An aspartate at the end of a helix stood out in the binding site on the DUF2267 domain-containing protein from Candidatus Saccharibacteria, placing a negative charge beside a patch of leucine, phenylalanine and methionine. A nanobody directed at this site was varied by substitution, and each design was compared with the reference, the best design up to that point. All structures and verdicts on binding came from prediction, and none from measurement.

Target sequence: MFEITDEFLKQAGFGSLPADKKEQMREDVANSVQDKITRKLLLAVGEAKLDEFMKLLDGDDVSAVLNWCANNGVNLTEIVQTSMNETMIELQKLYNDALNMMRG

Starting nanobody sequence: QVQLVESGGGLAKPGGSLRLSCVATGTIFFFSSLGWYRQAPGKDRELVAEITSSGRTNYADSVKGRFTISRDDAKNAVYLQMSDLKSEDTAVYYCNINNLLLRPIAGKSGDYWGQGTRVTVSS

This is the structural model for those sequences.
């Protein structure tokens, strides 16, 4: 429940990519954010409630999952925002490192 | 980048068995539903089997009792054990990942597909 916008890519240093490369980057970034969200969500749910949470996912009901998170102290909005921010910082570092190598 | 690699397809005789494997790189299966679909020549792609993050399974009526789906989250793998194969099982089989919570809005969905593995059951 997040979107990799053109503004996101621009802030990361990739605003000038051709359209086909921009879509490839958007997918790669979305996958990286998704992996961070998965890892943080696993930690926030914890072992004691993990089976309950996974069974809840069987229902294919996003609202039920959001309600469960709210009732169990899992701040899904914050996990998403933190994961997006961390990915932005990583992309900015990658971009700046590549520029420094070219500028020598 | 997410890559799904199917393997284990091939030629089988009626009544035979095959085991399909799908291994993913660049993503984590853990909170995802995993599935096998198939597409026979001239037909639409159809669900064969799916397994949820909790391990609950669902099968197409045409394969119940003959096929078994399983997952190994530590290996990022999903399997399809096919037994008592019939000529109507001839198709290209695709593995699929779907994550309810993490479906991206832009570009491709959180719905990932492999390139397919061919299964031919011939008398």
């Amino acid at each position: 429940m997040f979107e990799i916008t053109d503004e996101f890519l621009k802030q990361a240093g990739f605003g000038s990519l051709p359209a086909d490369k921009k879509e490839q980057m958007r997918e790669d970034v979305a996958n990286s954010v998704q992996d961070k969200i998965t890892r943080k969500l696993l930690l926030a749910v914890g072992e004691a409630k993990l089976d309950e949470f996974m069974k809840l996912l069987d229902g294919d009901d996003v609202s039920a999952v959001l309600n469960w998170c709210a009732n169990n102290g899992v701040n899904l909005t914050e996990i998403v925002q933190t994961s997006m921010n961390e990915t932005m910082i990583e992309l900015q570092k990658l971009y700046n490192d590549a520029l420094n190598m070219m500028r020598g | 980048q997410v890559q799904l690699v199917e393997s284990g397809g091939g030629l089988a005789k009626p009544g035979g068995s095959l085991r399909l494997s799908c291994v993913a790189t660049g993503t984590i299966f853990f909170f995802s539903s995993l599935g096998w679909y198939r597409q026979a020549p001239g037909k639409d792609r159809e669900l064969v089997a799916e397994i949820t993050s909790s391990g609950r399974t669902n099968y197409a009526d045409s394969v119940k009792g003959r096929f078994t789906i399983s997952r190994d989250d530590a290996k990022n793998a999903v399997y399809l054990q096919m037994s008592d194969l019939k000529s109507e099982d001839t198709a290209v089989y695709y593995c699929n990942i779907n994550n309810l919570l993490l479906r991206p809005i832009a570009g491709k969905s959180g719905d990932y597909w492999g390139q397919g593995t061919r299964v031919t059951v011939s008398s």

Numbering ran sequentially along each chain, without an antibody scheme. The aspartate, target D58, faced the nanobody's CDR2 loop, while CDR1 covered the neighbouring patch and CDR3 reached toward the target's N terminus. All substitutions were in the nanobody.

## Design 1: the CDR3 leucines

The substitutions were L to G at position 100, L to F at 101 and L to D at 102. These leucines had touched target D60 and V62, L57 and V65, and Q34 and I37, respectively. In this variant, interaction was predicted to be strongly disfavoured. No reliable pose emerged. Lost nonpolar packing was a plausible cause, though no single substitution could be blamed.

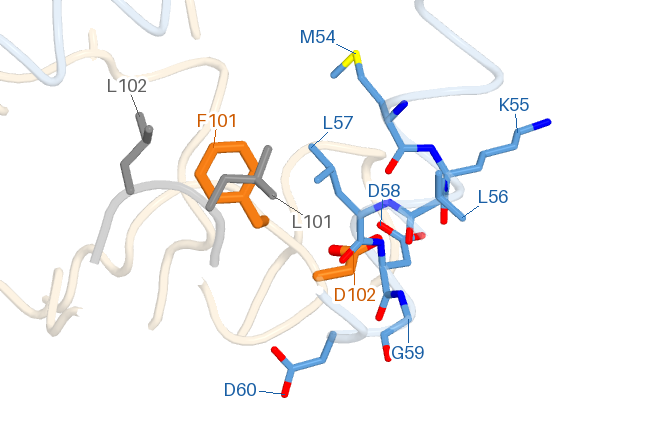
L to F at 101 and L to D at 102, overlaid on the earlier pose near target L57 and D60, with old side chains gray, new ones orange and target residues blue. The close-ups each come from a single predicted structure, whose polar contacts are dashed; a bond that most other predictions lack is treated as absent in the text.

## Design 2: positions 31, 101 and 108

This design combined F to T at position 31, L to S at 101 and K to R at 108. F31 had nestled among target T38, L41, L42, L50, F53, M54 and L57; L101 had met target L57 and V65, and K108 target E27. Predicted binding worsened. The pose was uncertain, but small polar side chains probably covered the hydrophobic surface poorly.

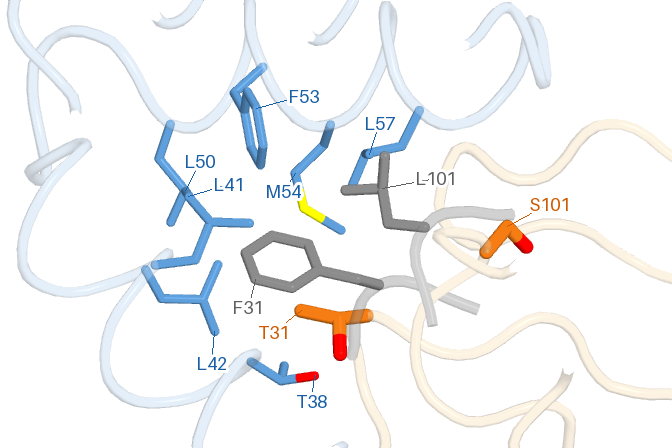
F to T at 31 and L to S at 101, with target L41, F53 and L57.

## Design 3: position 105

I to V at position 105 shortened a CDR3 side chain that lay against target F2 and E3. Modelled engagement persisted essentially unchanged, and isoleucine stayed. Valine still touched target F2 and shared a backbone hydrogen bond with it, suggesting that the extra carbon mattered little here.

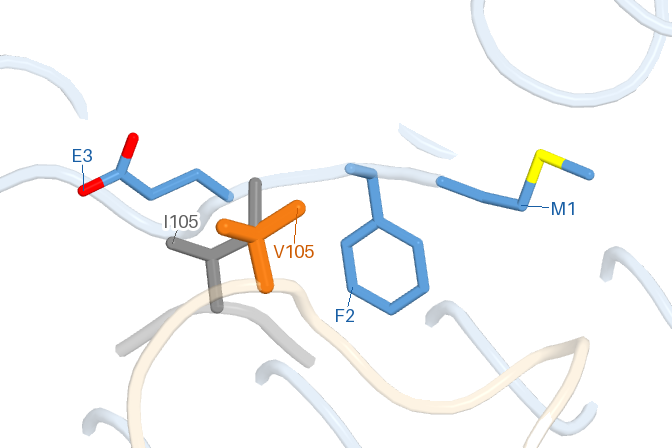
I to V at 105, with target M1, F2 and E3.

## Design 4: position 106

A to S at position 106 added a hydroxyl to a CDR3 residue that grazed target R26. Taken on its own, it appeared neutral for predicted binding and was not kept. The serine found no lasting partner, which probably explained the indifference.

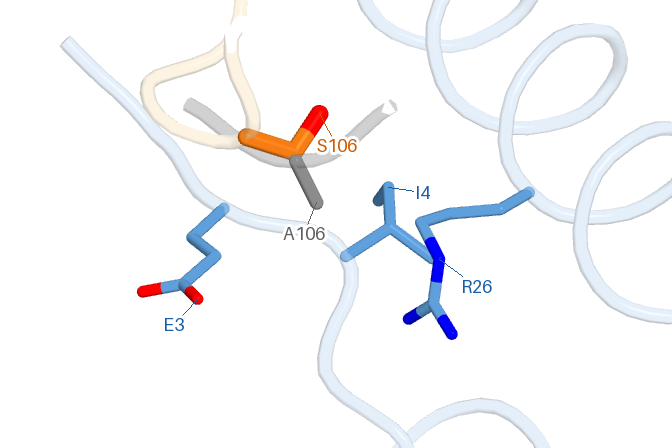
A to S at 106, with target E3, I4 and R26.

## Design 5: positions 31, 54 and 99

F to L at position 31 came with S to N at 54 and N to Y at 99. F31 had filled the hydrophobic patch, S54 had touched target M54 and K55 and hydrogen-bonded to D58, and N99 had brushed target Q34. The prediction left the nanobody binding less tightly. No dependable pose was available, but leucine may have underfilled the patch, or the larger replacements may have crowded their neighbours.

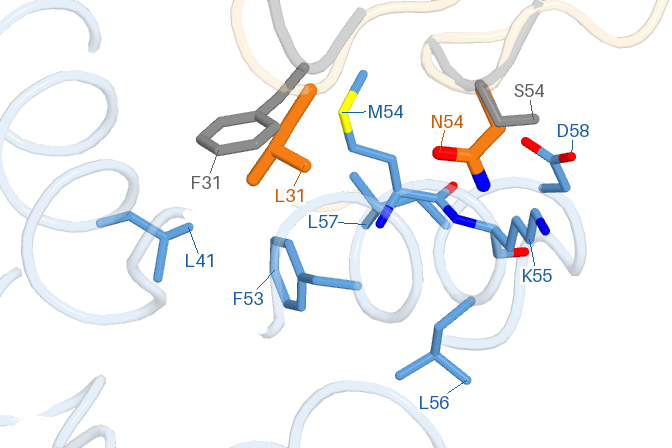
F to L at 31 and S to N at 54, overlaid on the earlier pose near target F53, M54 and D58.

## Design 6: positions 31, 56 and 103

Here F to L at position 31 accompanied R to H at 56 and R to G at 103. Beyond F31 in its patch, R56 had formed a salt bridge with target D58, and R103 had skimmed target M1 and D60. Afterwards, the nanobody was expected to hold on more loosely than the reference. Its placement was unresolved; losing the aromatic ring or the salt bridge could have contributed.

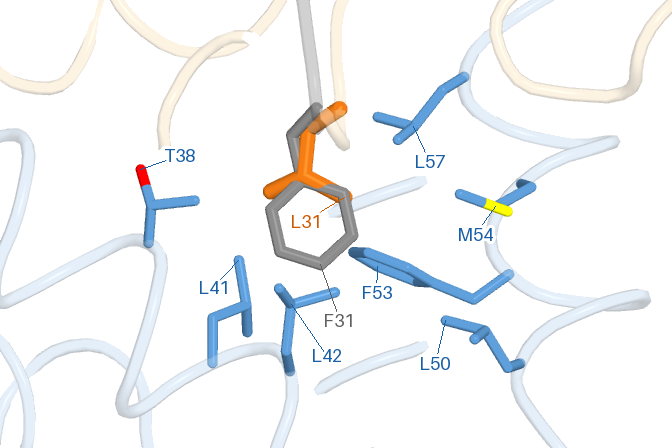
F to L at 31, with target L41, L42, F53 and M54.

## Design 7: position 28

I to H at position 28 replaced a CDR1 residue resting on target D35 and R39. Interaction was predicted to be largely unaffected, and the starting design remained the reference. Histidine hydrogen-bonded to target D35 and touched T38, apparently an even trade at this polar edge.

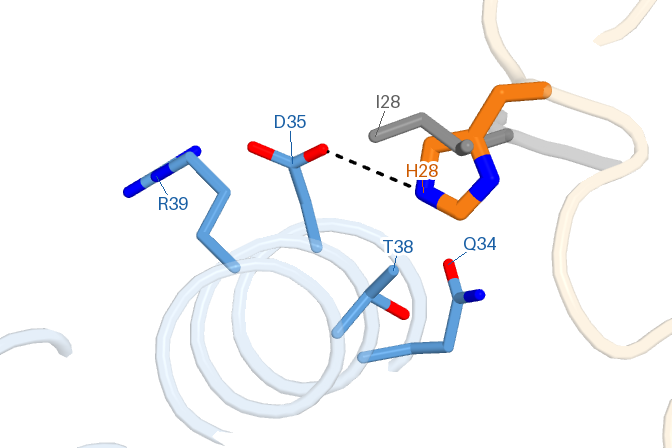
I to H at 28, with target D35, T38 and R39.

## Design 8: position 104

P to L at position 104 changed a CDR3 residue with no consistent target contact. Predicted binding improved, and this became the reference. In a shifted pose, leucine lay against target V62, V65, L66 and L76. Nanobody S53 gained a hydrogen bond to target D58, while Y112 lost its bond to target N31. The benefit probably came from covering more hydrophobic surface, perhaps helped by releasing proline's constraint on the backbone.

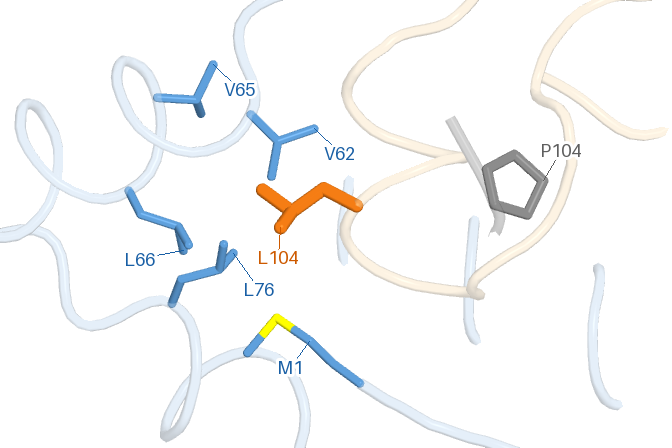
P to L at 104, with the old nanobody overlaid on the new pose near target V62, V65, L66 and L76.

## Design 9: positions 54, 102 and 104

The substitutions were S to R at position 54, L to Y at 102 and L to F at 104. S54 had bonded to target D58, L102 had touched target Q34, and L104 had occupied the cluster around target V65. Modelled engagement waned sharply. No trustworthy pose remained; since every replacement was larger, crowding was a reasonable suspicion.

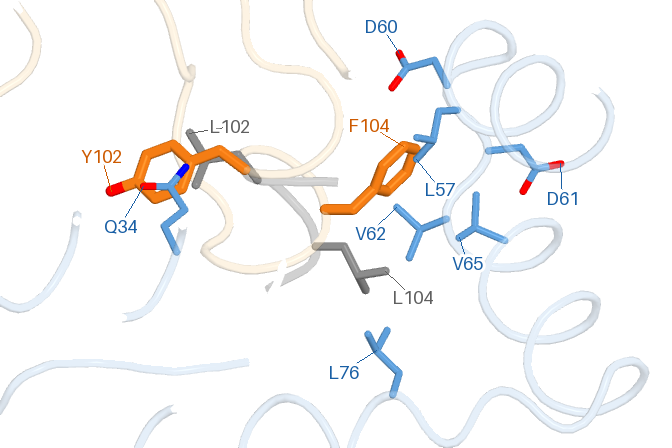
L to F at 104 and L to Y at 102, with target Q34, V62, V65 and L76.

## Design 10: positions 33, 54 and 103

S to R at position 33 joined S to G at 54 and R to K at 103. S33 had only grazed target D58, S54 had hydrogen-bonded to it, and R103 had formed a salt bridge with target D60. Taken together, they appeared to favour predicted binding, and all were carried forward. R33 bonded to the backbone of target D58, G54 made only light contact, and K103 rested on target V62. Arginine plausibly suited this acidic stretch, although its contribution was not isolated.

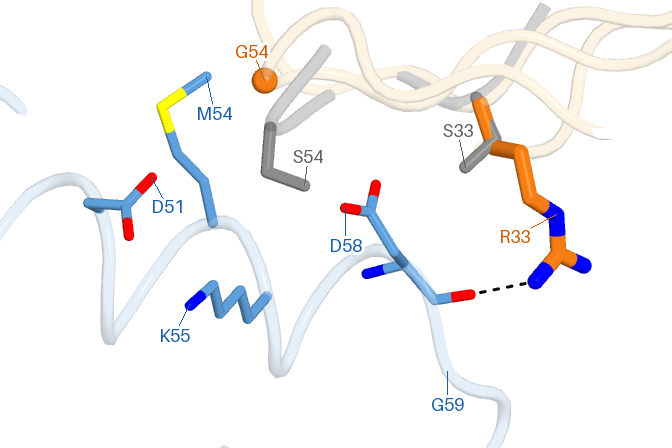
S to G at 54 and S to R at 33, with target M54, K55 and D58.

## Design 11: positions 33, 102 and 105

This design carried R to D at position 33, L to I at 102 and I to T at 105. R33 had bonded to target D58, L102 had touched target Q34, and I105 had lain against target F2 and I37. The prediction left the nanobody binding far less tightly. I102 and T105 preserved those contacts, whereas D33 put a negative charge near target D58, making repulsion the likeliest explanation.

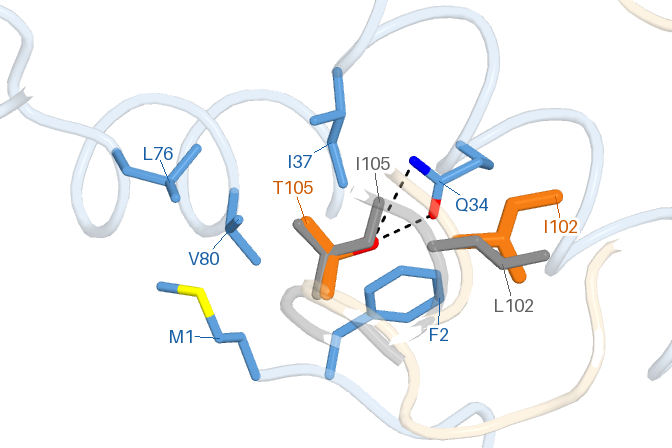
I to T at 105 and L to I at 102, with target F2, Q34 and I37.

## Design 12: positions 54, 102 and 105

G to S at position 54 was combined with L to K at 102 and I to V at 105. G54 had brushed target M54 and D58, L102 had met target Q34, and I105 target F2 and I37. The nanobody was then expected to hold on more loosely than the reference. Serine restored hydrogen bonds to target D58 and valine kept its predecessor's contacts, but K102 scarcely reached the target, and nanobody L100 left target D60 and V62. These mixed changes offered no clear explanation.

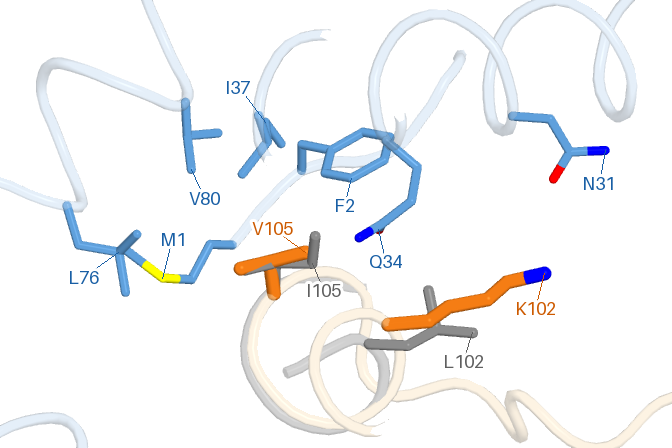
I to V at 105 and L to K at 102, with target F2, N31, Q34 and I37.

## Design 13: position 103

K to W at position 103 replaced the lysine resting on target V62. In this variant, interaction was predicted to be disfavoured. Tryptophan found no stable contact, and nanobody L102 lost touch with target Q34. In this version of the loop, the large ring apparently could not settle against the target.

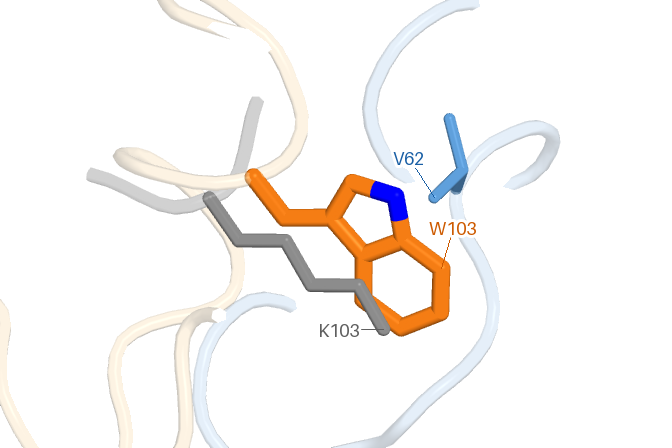
K to W at 103, with target V62.

## Design 14: positions 102, 103 and 105

L to K at position 102, K to W at 103 and I to V at 105 were now made together. The old residues had touched target Q34, V62, and F2 and I37, respectively. Predicted binding improved, giving a new reference. The pose shifted: W103 covered target V62, V65 and L66, while L104 moved to target I37 and V80 and formed backbone hydrogen bonds with M1 and F2. K102 and V105 made only glancing contacts. Because tryptophan alone had been unfavourable, one or both of its companions probably allowed the loop to rearrange and seat the ring.

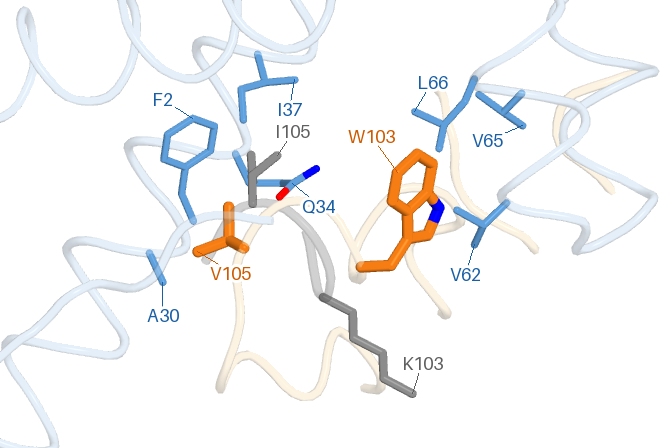
I to V at 105 and K to W at 103, with the old nanobody overlaid on the new pose near target F2, I37, V62 and L66.

## Design 15: positions 103, 104 and 105

W to R at position 103, L to P at 104 and V to I at 105 restored the starting residues. W103 had covered target V62, V65 and L66, L104 had touched target M1, I37 and V80, and V105 had skimmed the N terminus and nearby helix. Modelled engagement waned greatly. R103 retained only target V62, P104 lay on target V62 and V65, and I105 took over the backbone pairing, while A106 lost its bond to target F2. Losing the ring probably mattered, as may proline's lack of a backbone hydrogen to donate.

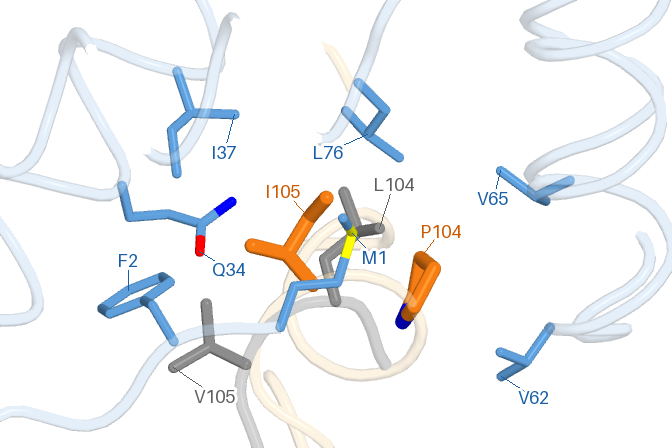
V to I at 105 and L to P at 104, with the old nanobody overlaid on the new pose near target F2, I37 and V65.

## Design 16: positions 27, 100 and 106

The substitutions were T to V at position 27, L to S at 100 and A to S at 106. T27 had grazed target D35, L100 had touched target L57, and A106 had met target E3 and the backbone of F2. As a set, they appeared to favour predicted binding, and this became the reference. V27 and S100 made slight contact, while S106 added a hydrogen bond to the backbone of target F2. Nanobody G54 and N99 gained bonds to target M54 and T38, respectively. Serine at 106, neutral earlier, may have found a partner because the loop had moved, but its share was not separable.

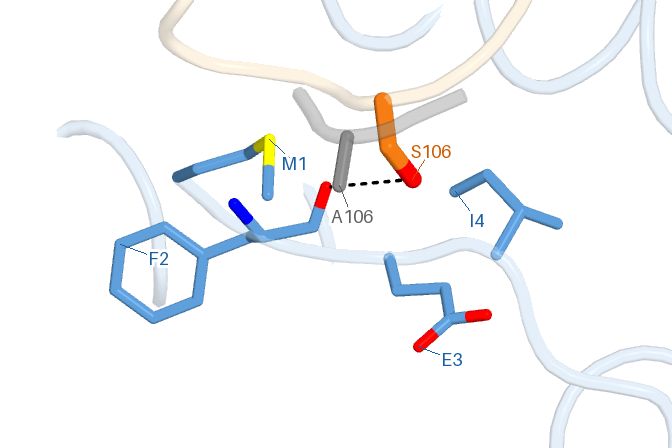
A to S at 106, with target M1, F2, E3 and I4.

## Design 17: positions 31, 52 and 55

F to G at position 31 came with T to N at 52 and G to K at 55. F31 had filled the hydrophobic patch, T52 had hydrogen-bonded to target D58, and G55 had brushed that aspartate. The prediction left the nanobody binding much less tightly. No pose could be assigned with confidence. Emptying the patch was a likely cause, possibly compounded by disturbing CDR2.

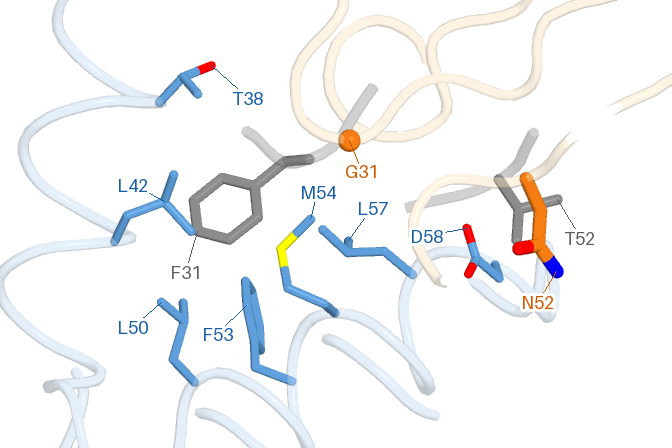
F to G at 31 and T to N at 52, with target L42, F53, L57 and D58.

## What the predictions favoured

Design 16 was the best overall, with predicted binding far better than at the start and a confidently modelled interface.

Its sequence: QVQLVESGGGLAKPGGSLRLSCVATGVIFFFSRLGWYRQAPGKDRELVAEITSGGRTNYADSVKGRFTISRDDAKNAVYLQMSDLKSEDTAVYYCNINNSLKWLVSGKSGDYWGQGTRVTVSS

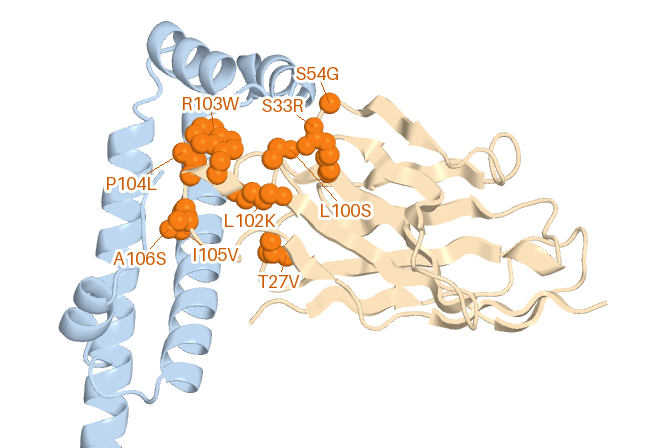
The whole final complex, with the target pale blue, the nanobody pale orange and side chains differing from the start as orange spheres.

The predictions favoured large nonpolar side chains on two target surfaces. Nanobody F31, flanked by F30 and L101, covered the patch running from target L41 to L57. Nanobody W103 covered target V62, V65 and L66, with L104 against target I37 and L76. Leucine at 104 helped by itself, whereas tryptophan was favoured only in the company of K102 and V105.

Around these anchors, the preferred design supplied polar partners: R33, T52 and the G54 backbone for target D58, R33 also for target D60, and the L104 backbone and S106 for the backbone of target F2. The predictions argued against smaller residues at 31, negative charge at 33, proline at 104 and added bulk across 54, 102 and 104, although only the proline comparison rested on a single substitution.